# Side-chain recognition in a minibinder for protein-L-isoaspartate O-methyltransferase

The target was protein-L-isoaspartate O-methyltransferase.

Target sequence: MAEDDKVFRRARERLVERLKSLGYIRSNRVAEAMLKVPRHEFVPEDLRDRAYVDSPLPIGRGQTISAPHMVAIMTELLDPRPGHKVLEVGAGSGYHAAVVAELVKPDGRVITVERIPELADFARNNLKKTGYDRFVKVLVGDGTKGYPPEAPYDRILVTAGAPDVPESLLEQLKPGGKMVIPVGDRHMQELWLVEKTEDGEIRRRRHGGCAFVPLIGEEGFQEPES

Starting binder sequence: EKFYKVFDFFNLKHVKNEDSMKLLVYAFHFLVLEDDSKETIEKLKELYKKIKNKEFLEEIIKYFGITDKEKIKRFYEIVESGLQ

Predicted starting complex, target first:
Amino acid sequence: MAEDDKVFRRARERLVERLKSLGYIRSNRVAEAMLKVPRHEFVPEDLRDRAYVDSPLPIGRGQTISAPHMVAIMTELLDPRPGHKVLEVGAGSGYHAAVVAELVKPDGRVITVERIPELADFARNNLKKTGYDRFVKVLVGDGTKGYPPEAPYDRILVTAGAPDVPESLLEQLKPGGKMVIPVGDRHMQELWLVEKTEDGEIRRRRHGGCAFVPLIGEEGFQEPES
Amino acid sequence: EKFYKVFDFFNLKHVKNEDSMKLLVYAFHFLVLEDDSKETIEKLKELYKKIKNKEFLEEIIKYFGITDKEKIKRFYEIVESGLQ
């Protein structure tokens, strides 16, 4: 193992142990996934030294890689399982998709929709160099509309703050499925767990405050006019 | 009193109440998401007027890893203009 890989590995181990001690990582599965995914390969080169600081980091175009504790909280709530088909709205760097891929592989898949083509390219490159492109498909489009050709989904993960739960995403969630989505205004949201019962009933639970980038799209926030 | 827990979990020394958490959130939008809208700028001014803590601004900049000197200068200019 190269010396830099050992340094990053140790930093990742320390981060995971801290997240466990703080109660954000609650399962061995999520701990193992976050230990396996090399987060430093999903940040811009000039920020690699900050990859294991528990904060959001800029990735360009007004977007971020989410803080590790938020990735842990959302992944625990989402509860992806082996064989699951998961829709992610907002690929960003591809990091969260790779973490979910560890939990659904070998037979599961992540479909992630990114509005910004340059970030989709960034995510694809990061996924390819880490080997997660085998399990994660990155699409360019309006994620508020989901992705009907692969629907329905066992799990839906939304990594941007929406004004409400998009109807398209509710329609594309399987009976028995779960969605994790920040809901609120453009600046501050509450994290919601949305469950669809076997009978198709929608249940919503709030899990505390958060701050995500705005979800831009037909069923999300609108772009401000210049 | 309910605080947004996303930022409380990092034991930031100067996040002590809802106003300081909101300042952190709006600073996130300005510094990281590059949101220079009138609303975000006015909120930064209003919140810093209540808090008036330069050490907190330094903590925020360090926490988000901001190194762009012109962006840092602009941030200070905005928040300090609210003190007049």

All structures and binding effects described here came from computation, and none was measured.

## The binder's N-terminal loop

The first trial made the change Y4Q at a binder tyrosine that grazed the target's Gly209. Predicted affinity stayed about the same. Gln4 found no lasting partner, which suggested that the ring had contributed little. The starting sequence remained the working design.

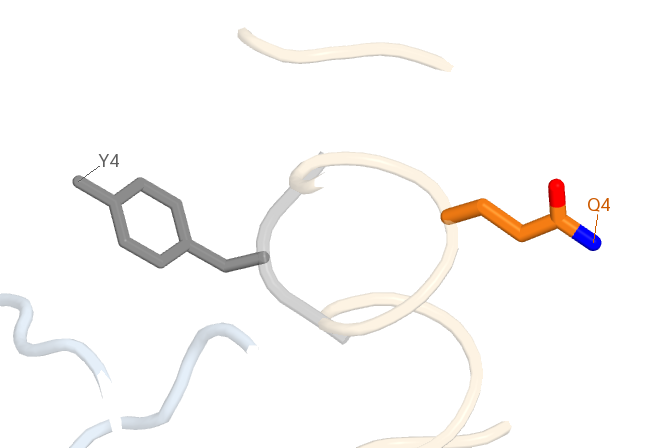
Y4Q, with the old binder laid onto the new pose, the old side chain gray and the new one orange; target residues, blue in other close-ups, were too distant to be drawn. Throughout, dashed lines are the polar contacts of just the one model drawn; the text counts only contacts that most of the models share.

The F9L variant replaced a loop phenylalanine that lightly brushed the target's Tyr24 and His69. It was predicted to bind neither more strongly nor more weakly, and was not kept. Leu9 made no steady contact, so those glancing contacts were probably dispensable.

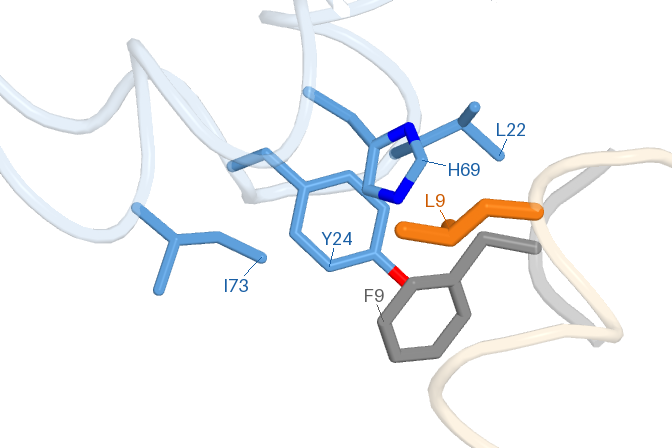
F9L beside the target's Leu22, Tyr24, His69 and Ile73.

Next came F10P, at a loop residue in marginal contact with the target's His69. Modelled in the complex, this variant appeared to be a stronger binder, and it became the working design. Pro10 rested against the target's Leu22. Proline offers a compact nonpolar surface and restricts the backbone, and either property may have helped seat the loop.

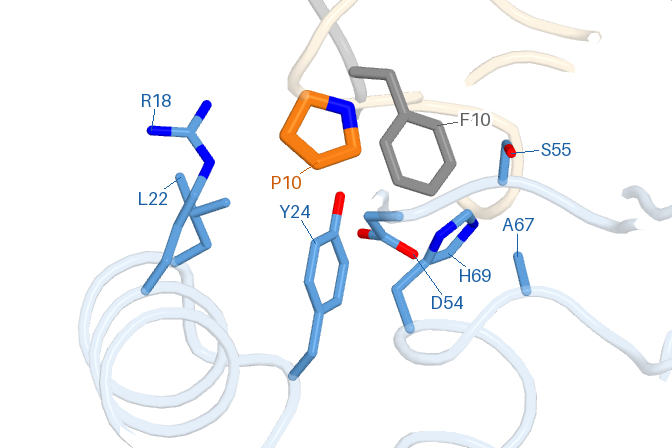
F10P with nearby target residues, including Leu22, Tyr24 and His69.

The binder was then changed by K2I, where the lysine had only skimmed the target's Gly208 and Gly209. No net effect on binding was predicted, and Lys2 stayed. Ile2 had no persistent contact, consistent with a position on the fringe of the interface.

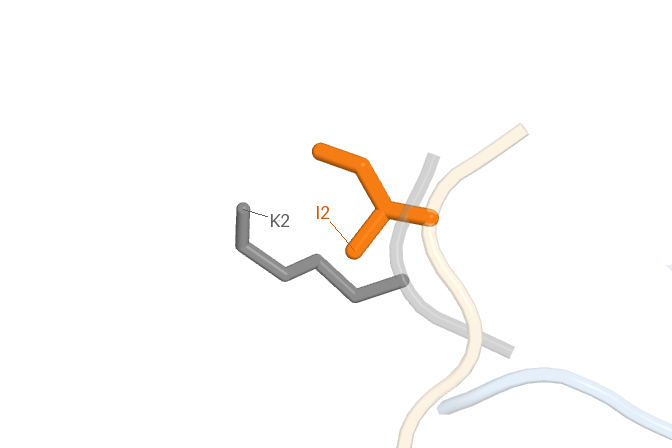
K2I, with the old binder laid onto the new pose and no target residue near enough to draw.

## Loop and helix contacts with the target's His187 and Pro56

One trial combined P10L with H29L. The binder's Pro10 had lain against the target's Leu22, while His29, in the binder's first helix, had packed against the target's His187 and hydrogen-bonded to its backbone. Predicted affinity fell sharply, and the pair was discarded. The variant could not be placed reliably on the target. Leucine can supply neither histidine's hydrogen bond nor proline's rigidity, so either change, or both, could have been responsible.

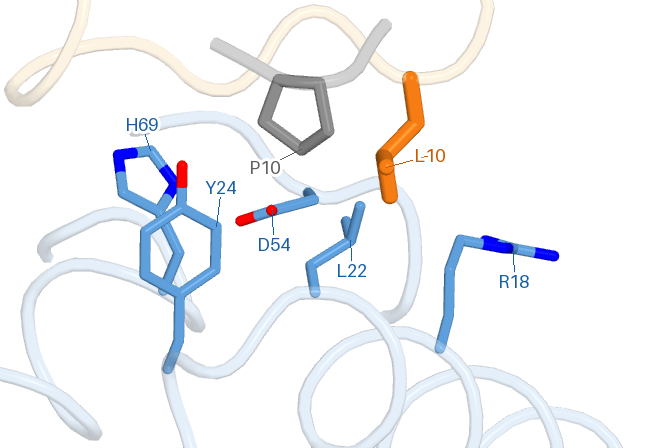
P10L among the target's Arg18, Leu22, Tyr24, Asp54 and His69.

The F64L variant was built from the working design, whose third helix set Phe64 against Pro56 in a target loop. It was predicted to be the weaker binder and was set aside. Leu64 made only faint contact with the target's Arg50, Pro56 and Pro58. Aromatic faces pair well with proline rings, and the smaller, branched leucine probably could not reproduce that fit.

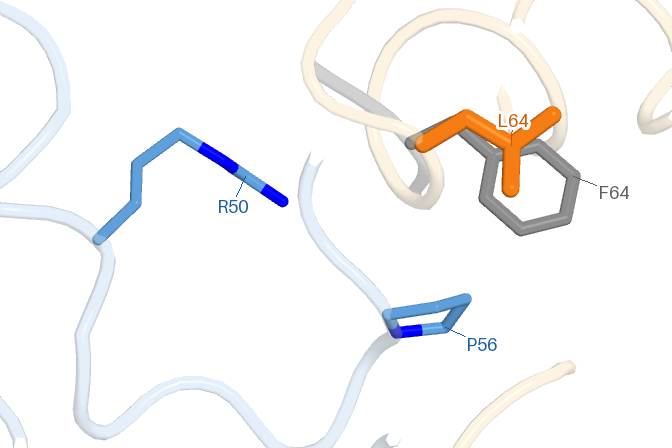
F64L next to the target's Arg50 and Pro56.

Y63A altered the neighboring binder residue. Tyr63 had hydrogen-bonded through its backbone to the target's Arg50 and Ser55 and through its hydroxyl to the backbone of Asp54, while lying across Asp54, Ser55 and Pro56. In the modelled complex the variant seemed a weaker binder, so tyrosine was retained.

Ala63 kept only the bonds made by its own backbone. Elsewhere, the binder's Phe7 gained a backbone hydrogen bond with the target's Gly209, Val6 lost contact with that glycine, and Phe9 reached the target's Pro56. These adjustments apparently did not make up for the missing ring and hydroxyl.

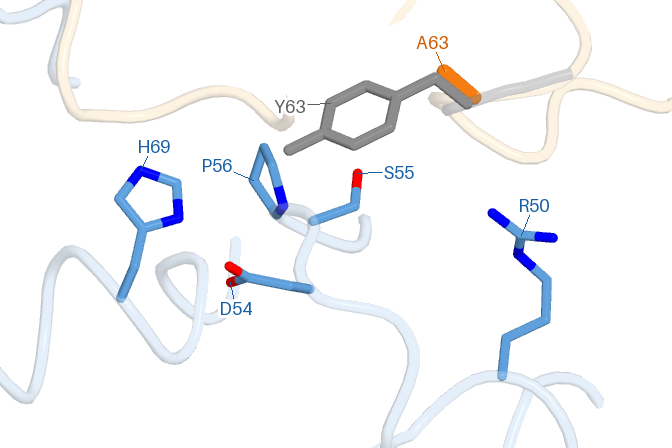
Y63A with the target's Arg50, Asp54, Ser55, Pro56 and His69.

The change F64R put arginine in place of the binder ring that covered the target's Pro56. Severe impairment of binding was predicted, and Phe64 stayed. No dependable bound arrangement emerged. A flexible, positive side chain would plausibly suit the proline poorly and might be repelled by the target's nearby Arg50. Together with the leucine result, this pointed to a preference for an aromatic ring.

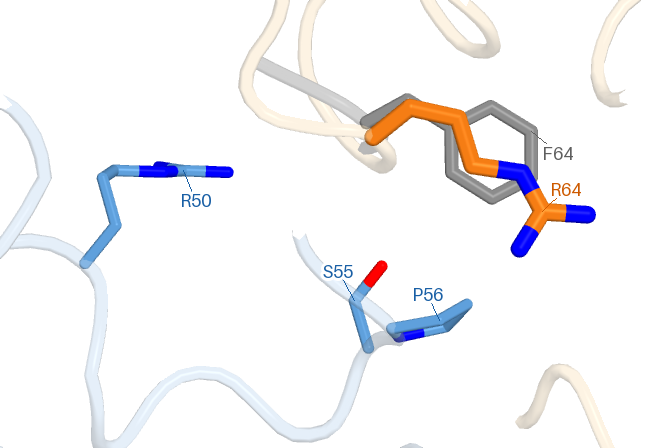
F64R near the target's Arg50, Ser55 and Pro56.

P10M and D35Y were tried together, at binder loop positions that had respectively touched the target's Leu22 and hydrogen-bonded to its His187. Computed affinity dropped steeply, and neither change was kept. The model gave no trustworthy placement from which to read contacts. Methionine may have loosened the N-terminal loop, or tyrosine may have been too bulky to replace aspartate as a partner for histidine; the trial did not separate these possibilities.

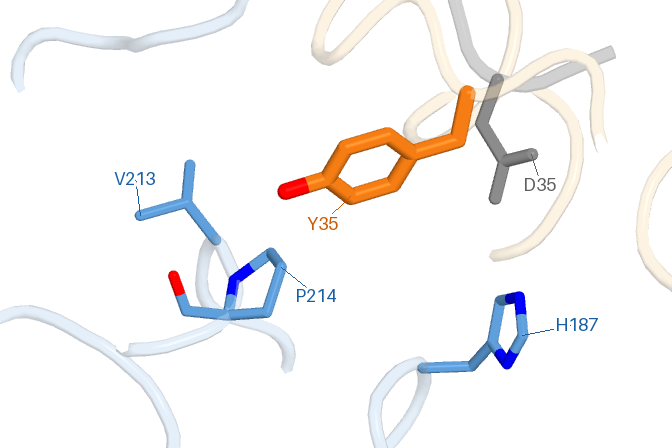
D35Y with the target's His187, Val213 and Pro214.

## The first helix and its surroundings

The V32L variant lengthened a side chain in the binder's first helix that had rested on the target's Pro58. It was predicted to be the stronger binder and became the working design, with F10P still in place. Leu32 kept the Pro58 contact and also reached the target's Pro56 and Thr64. The binder's Leu33 and Glu34 both settled against the target's Gly62, with Glu34 hydrogen-bonding to its backbone. The extra carbon probably filled space that valine had left open.

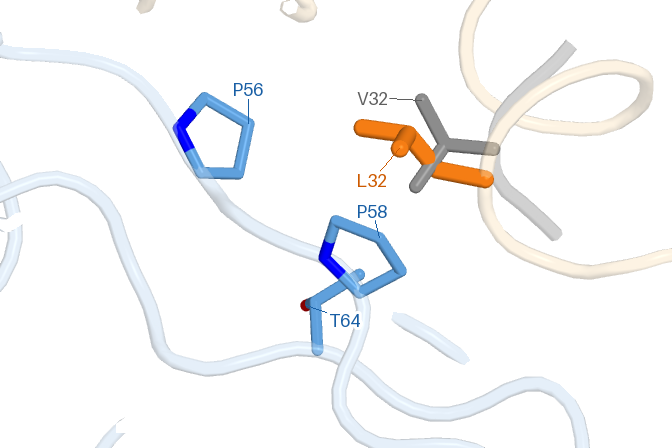
V32L facing the target's Pro56, Pro58 and Thr64.

L32W was then paired with T40L. The binder's Leu32 had spanned the target's Pro56, Pro58 and Thr64, and Thr40, in the binder's second helix, had hydrogen-bonded to the target's His187. Modelled with the target, the variant looked a far weaker binder and was dropped.

Trp32 touched only Pro58, and Leu40 met His187 without a hydrogen bond. The binder's Phe3 and Val6 lost the target's Gly209, and its Phe28 lost the target's Ala211. An oversized indole may have displaced the binder, though the missing polar bond could also have contributed.

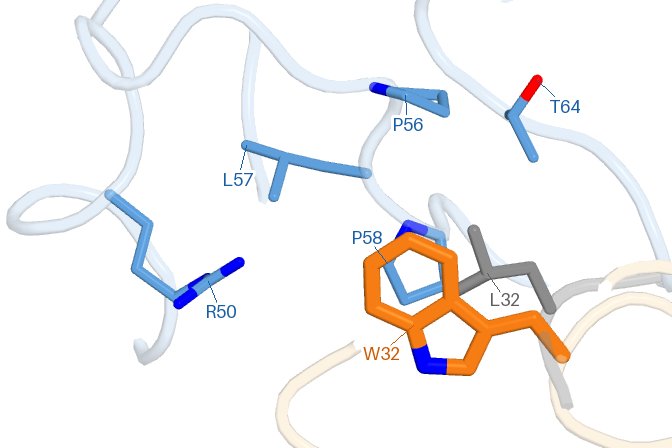
L32W with target residues including Pro56, Leu57, Pro58 and Thr64.

The binder was next changed by L33F, at a first-helix leucine lying against the target's Gly62, Gln63 and Val213. The predicted consequence was impaired binding, and leucine was retained. Phe33 kept Gly62 and Val213 but traded Gln63 for the target's Pro214, while the binder's Glu34 lost its hydrogen bond to Gly62. The broader ring perhaps disturbed the fit at the end of the helix.

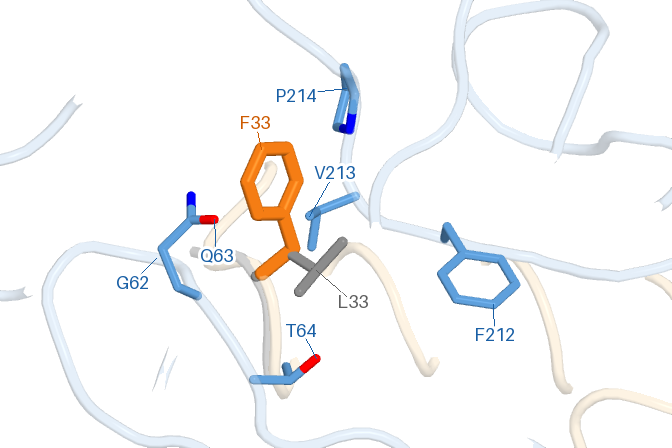
L33F among target residues including Gly62, Gln63, Val213 and Pro214.

Y26L and T40L together altered binder residues that converged on the target's His187, Tyr26 by packing and Thr40 by a hydrogen bond. Predicted affinity went down, leaving the working design unchanged. Leu26 had no stable contact, and Leu40 merely leaned on the histidine. The binder's Phe3, Phe7 and Lys22 also parted from the target's Gly209, Ala211 and Met188, respectively. His187 seemed to prefer aromatic and polar partners to aliphatic ones, although neither change was tested alone.

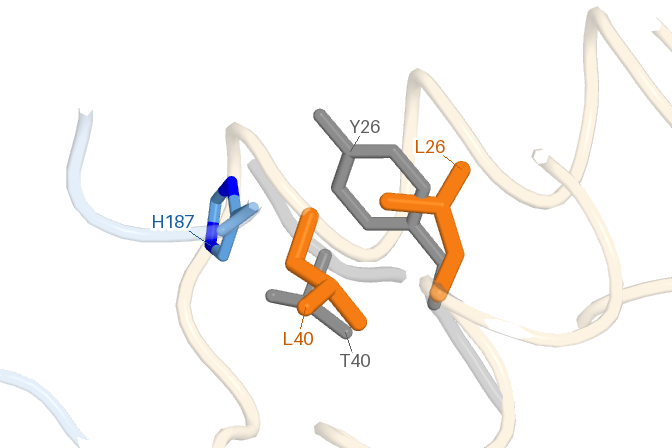
T40L and Y26L around the target's His187.

## Hydrogen bonds along the target's strand and loops

A variant carrying K5Y and H29N was built from the working design. The backbone of the binder's Lys5 had hydrogen-bonded to the target's His69, and the binder's His29 had both packed against the target's His187 and bonded to its backbone. The variant was predicted to be the weaker binder and was not adopted.

Tyr5 preserved the His69 bond, packed against the target's Ile73, His207 and Gly208, and hydrogen-bonded to the strand backbone at His207 and Gly209. Asn29 still touched His187 but lacked the hydrogen bond. The binder's Val6, Phe7 and Leu33 lost the target's Gly209, Ala211 and Gly62, respectively. These losses may have outweighed the tyrosine's new contacts, but the effect of each change remained unknown.

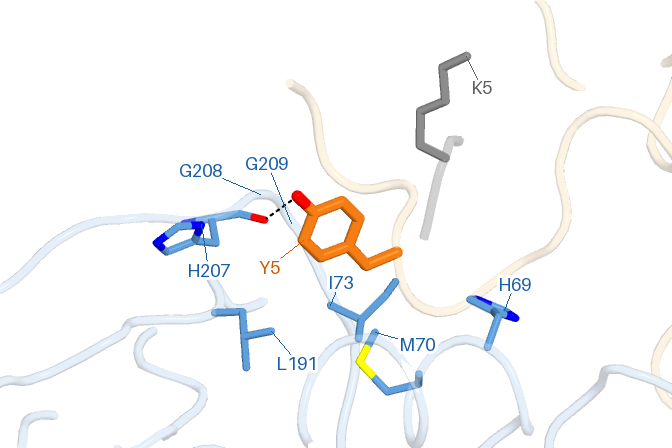
K5Y, with the old binder laid onto the new pose, near target residues including His69, Ile73, His207 and Gly209.

Y63S replaced the binder tyrosine that covered the target's Ser55 and Pro56 and hydrogen-bonded to Arg50, Asp54 and Ser55. In the modelled complex this variant appeared to bind more weakly, and it was set aside. Like alanine, Ser63 kept just the bonds from its backbone to Arg50 and Ser55. The binder's Phe28 gained the target's Phe212, while its Leu33 lost the target's Gly62. A hydroxyl on so short a side chain presumably could not replace tyrosine's reach or its flat surface.

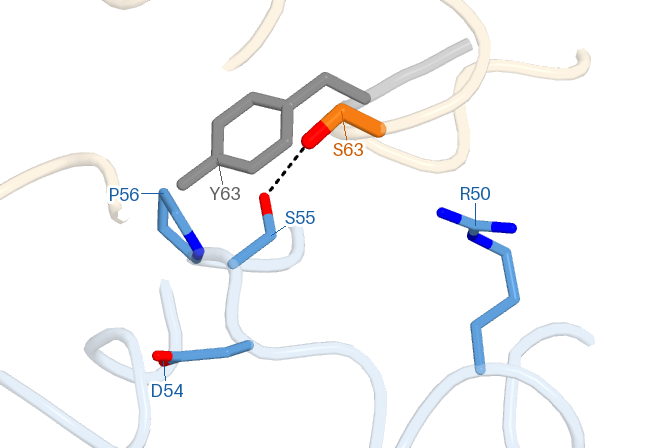
Y63S beside the target's Arg50, Asp54, Ser55 and Pro56.

The binder's N-terminal loop was changed by V6R and D8N. Val6 had lain against the target's Gly209 and Cys210, Asp8 had pressed against the like-charged Asp54 of the target, and both had hydrogen-bonded through their backbones to its His69. Enhanced binding was predicted, and both changes entered the working design.

Arg6 formed a salt bridge with the target's Glu190 and paired backbone to backbone with Gly209. Asn8 kept the His69 bond, packed against the target's Met70, Ile73 and Gly208, and hydrogen-bonded through its side chain to the backbone of His207 and Gly209. Its own backbone also paired with Gly209. The binder's Phe3, Phe7 and Pro10 gained the target's Glu190, Gly209 and His69, respectively, while Phe28 left the target's Thr64. Relief of repulsion, a new charge pair and closer pairing with the strand were all plausible causes, and neither change could be credited alone.

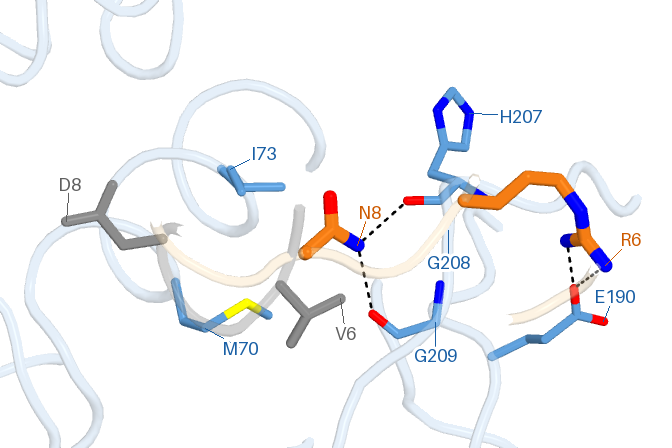
D8N and V6R, with the old binder laid onto the new pose, beside the target's Met70, Ile73, Glu190, His207, Gly208 and Gly209.

## The interface as a whole

The best design overall carried V6R, D8N, F10P and V32L. Its interface was modelled with confidence, and it was predicted to bind far better than the start.

Final binder sequence: EKFYKRFNFPNLKHVKNEDSMKLLVYAFHFLLLEDDSKETIEKLKELYKKIKNKEFLEEIIKYFGITDKEKIKRFYEIVESGLQ

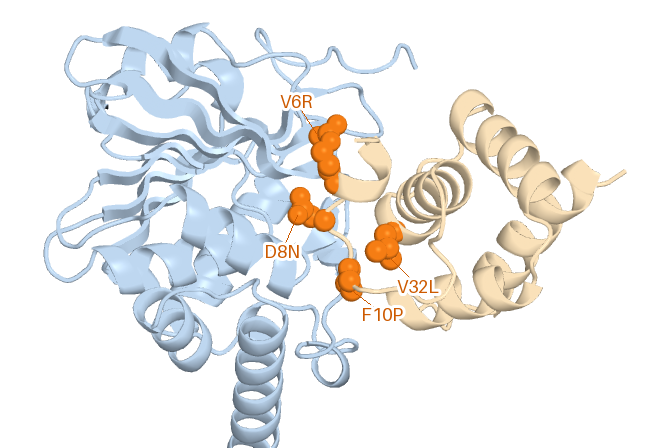
The whole final complex, with the target pale blue, the binder pale orange and the side chains that differ from the start as orange spheres.

The predictions favored an N-terminal binder loop hydrogen-bonded to the target's strand around Gly209, with Arg6 and Asn8 together and proline at position 10. Binder positions 2, 4 and 9 were indifferent to the changes tried. Over the target's Pro56 and Pro58, the preference was for the aromatic Tyr63 and Phe64 and a medium-sized aliphatic Leu32, with Leu33 beside the target's Val213. Around the target's His187, the favored designs kept the binder's aromatic Tyr26 and hydrogen-bonding His29, Asp35 and Thr40, although these were tested only in paired changes.

The predictions argued against small side chains at binder position 63, leucine or especially arginine at 64, and phenylalanine at 33. Less certainly, they disfavored tryptophan at 32, a negative charge beside the target's Asp54, and trading the hydrogen bonds to its His187 for nonpolar contact.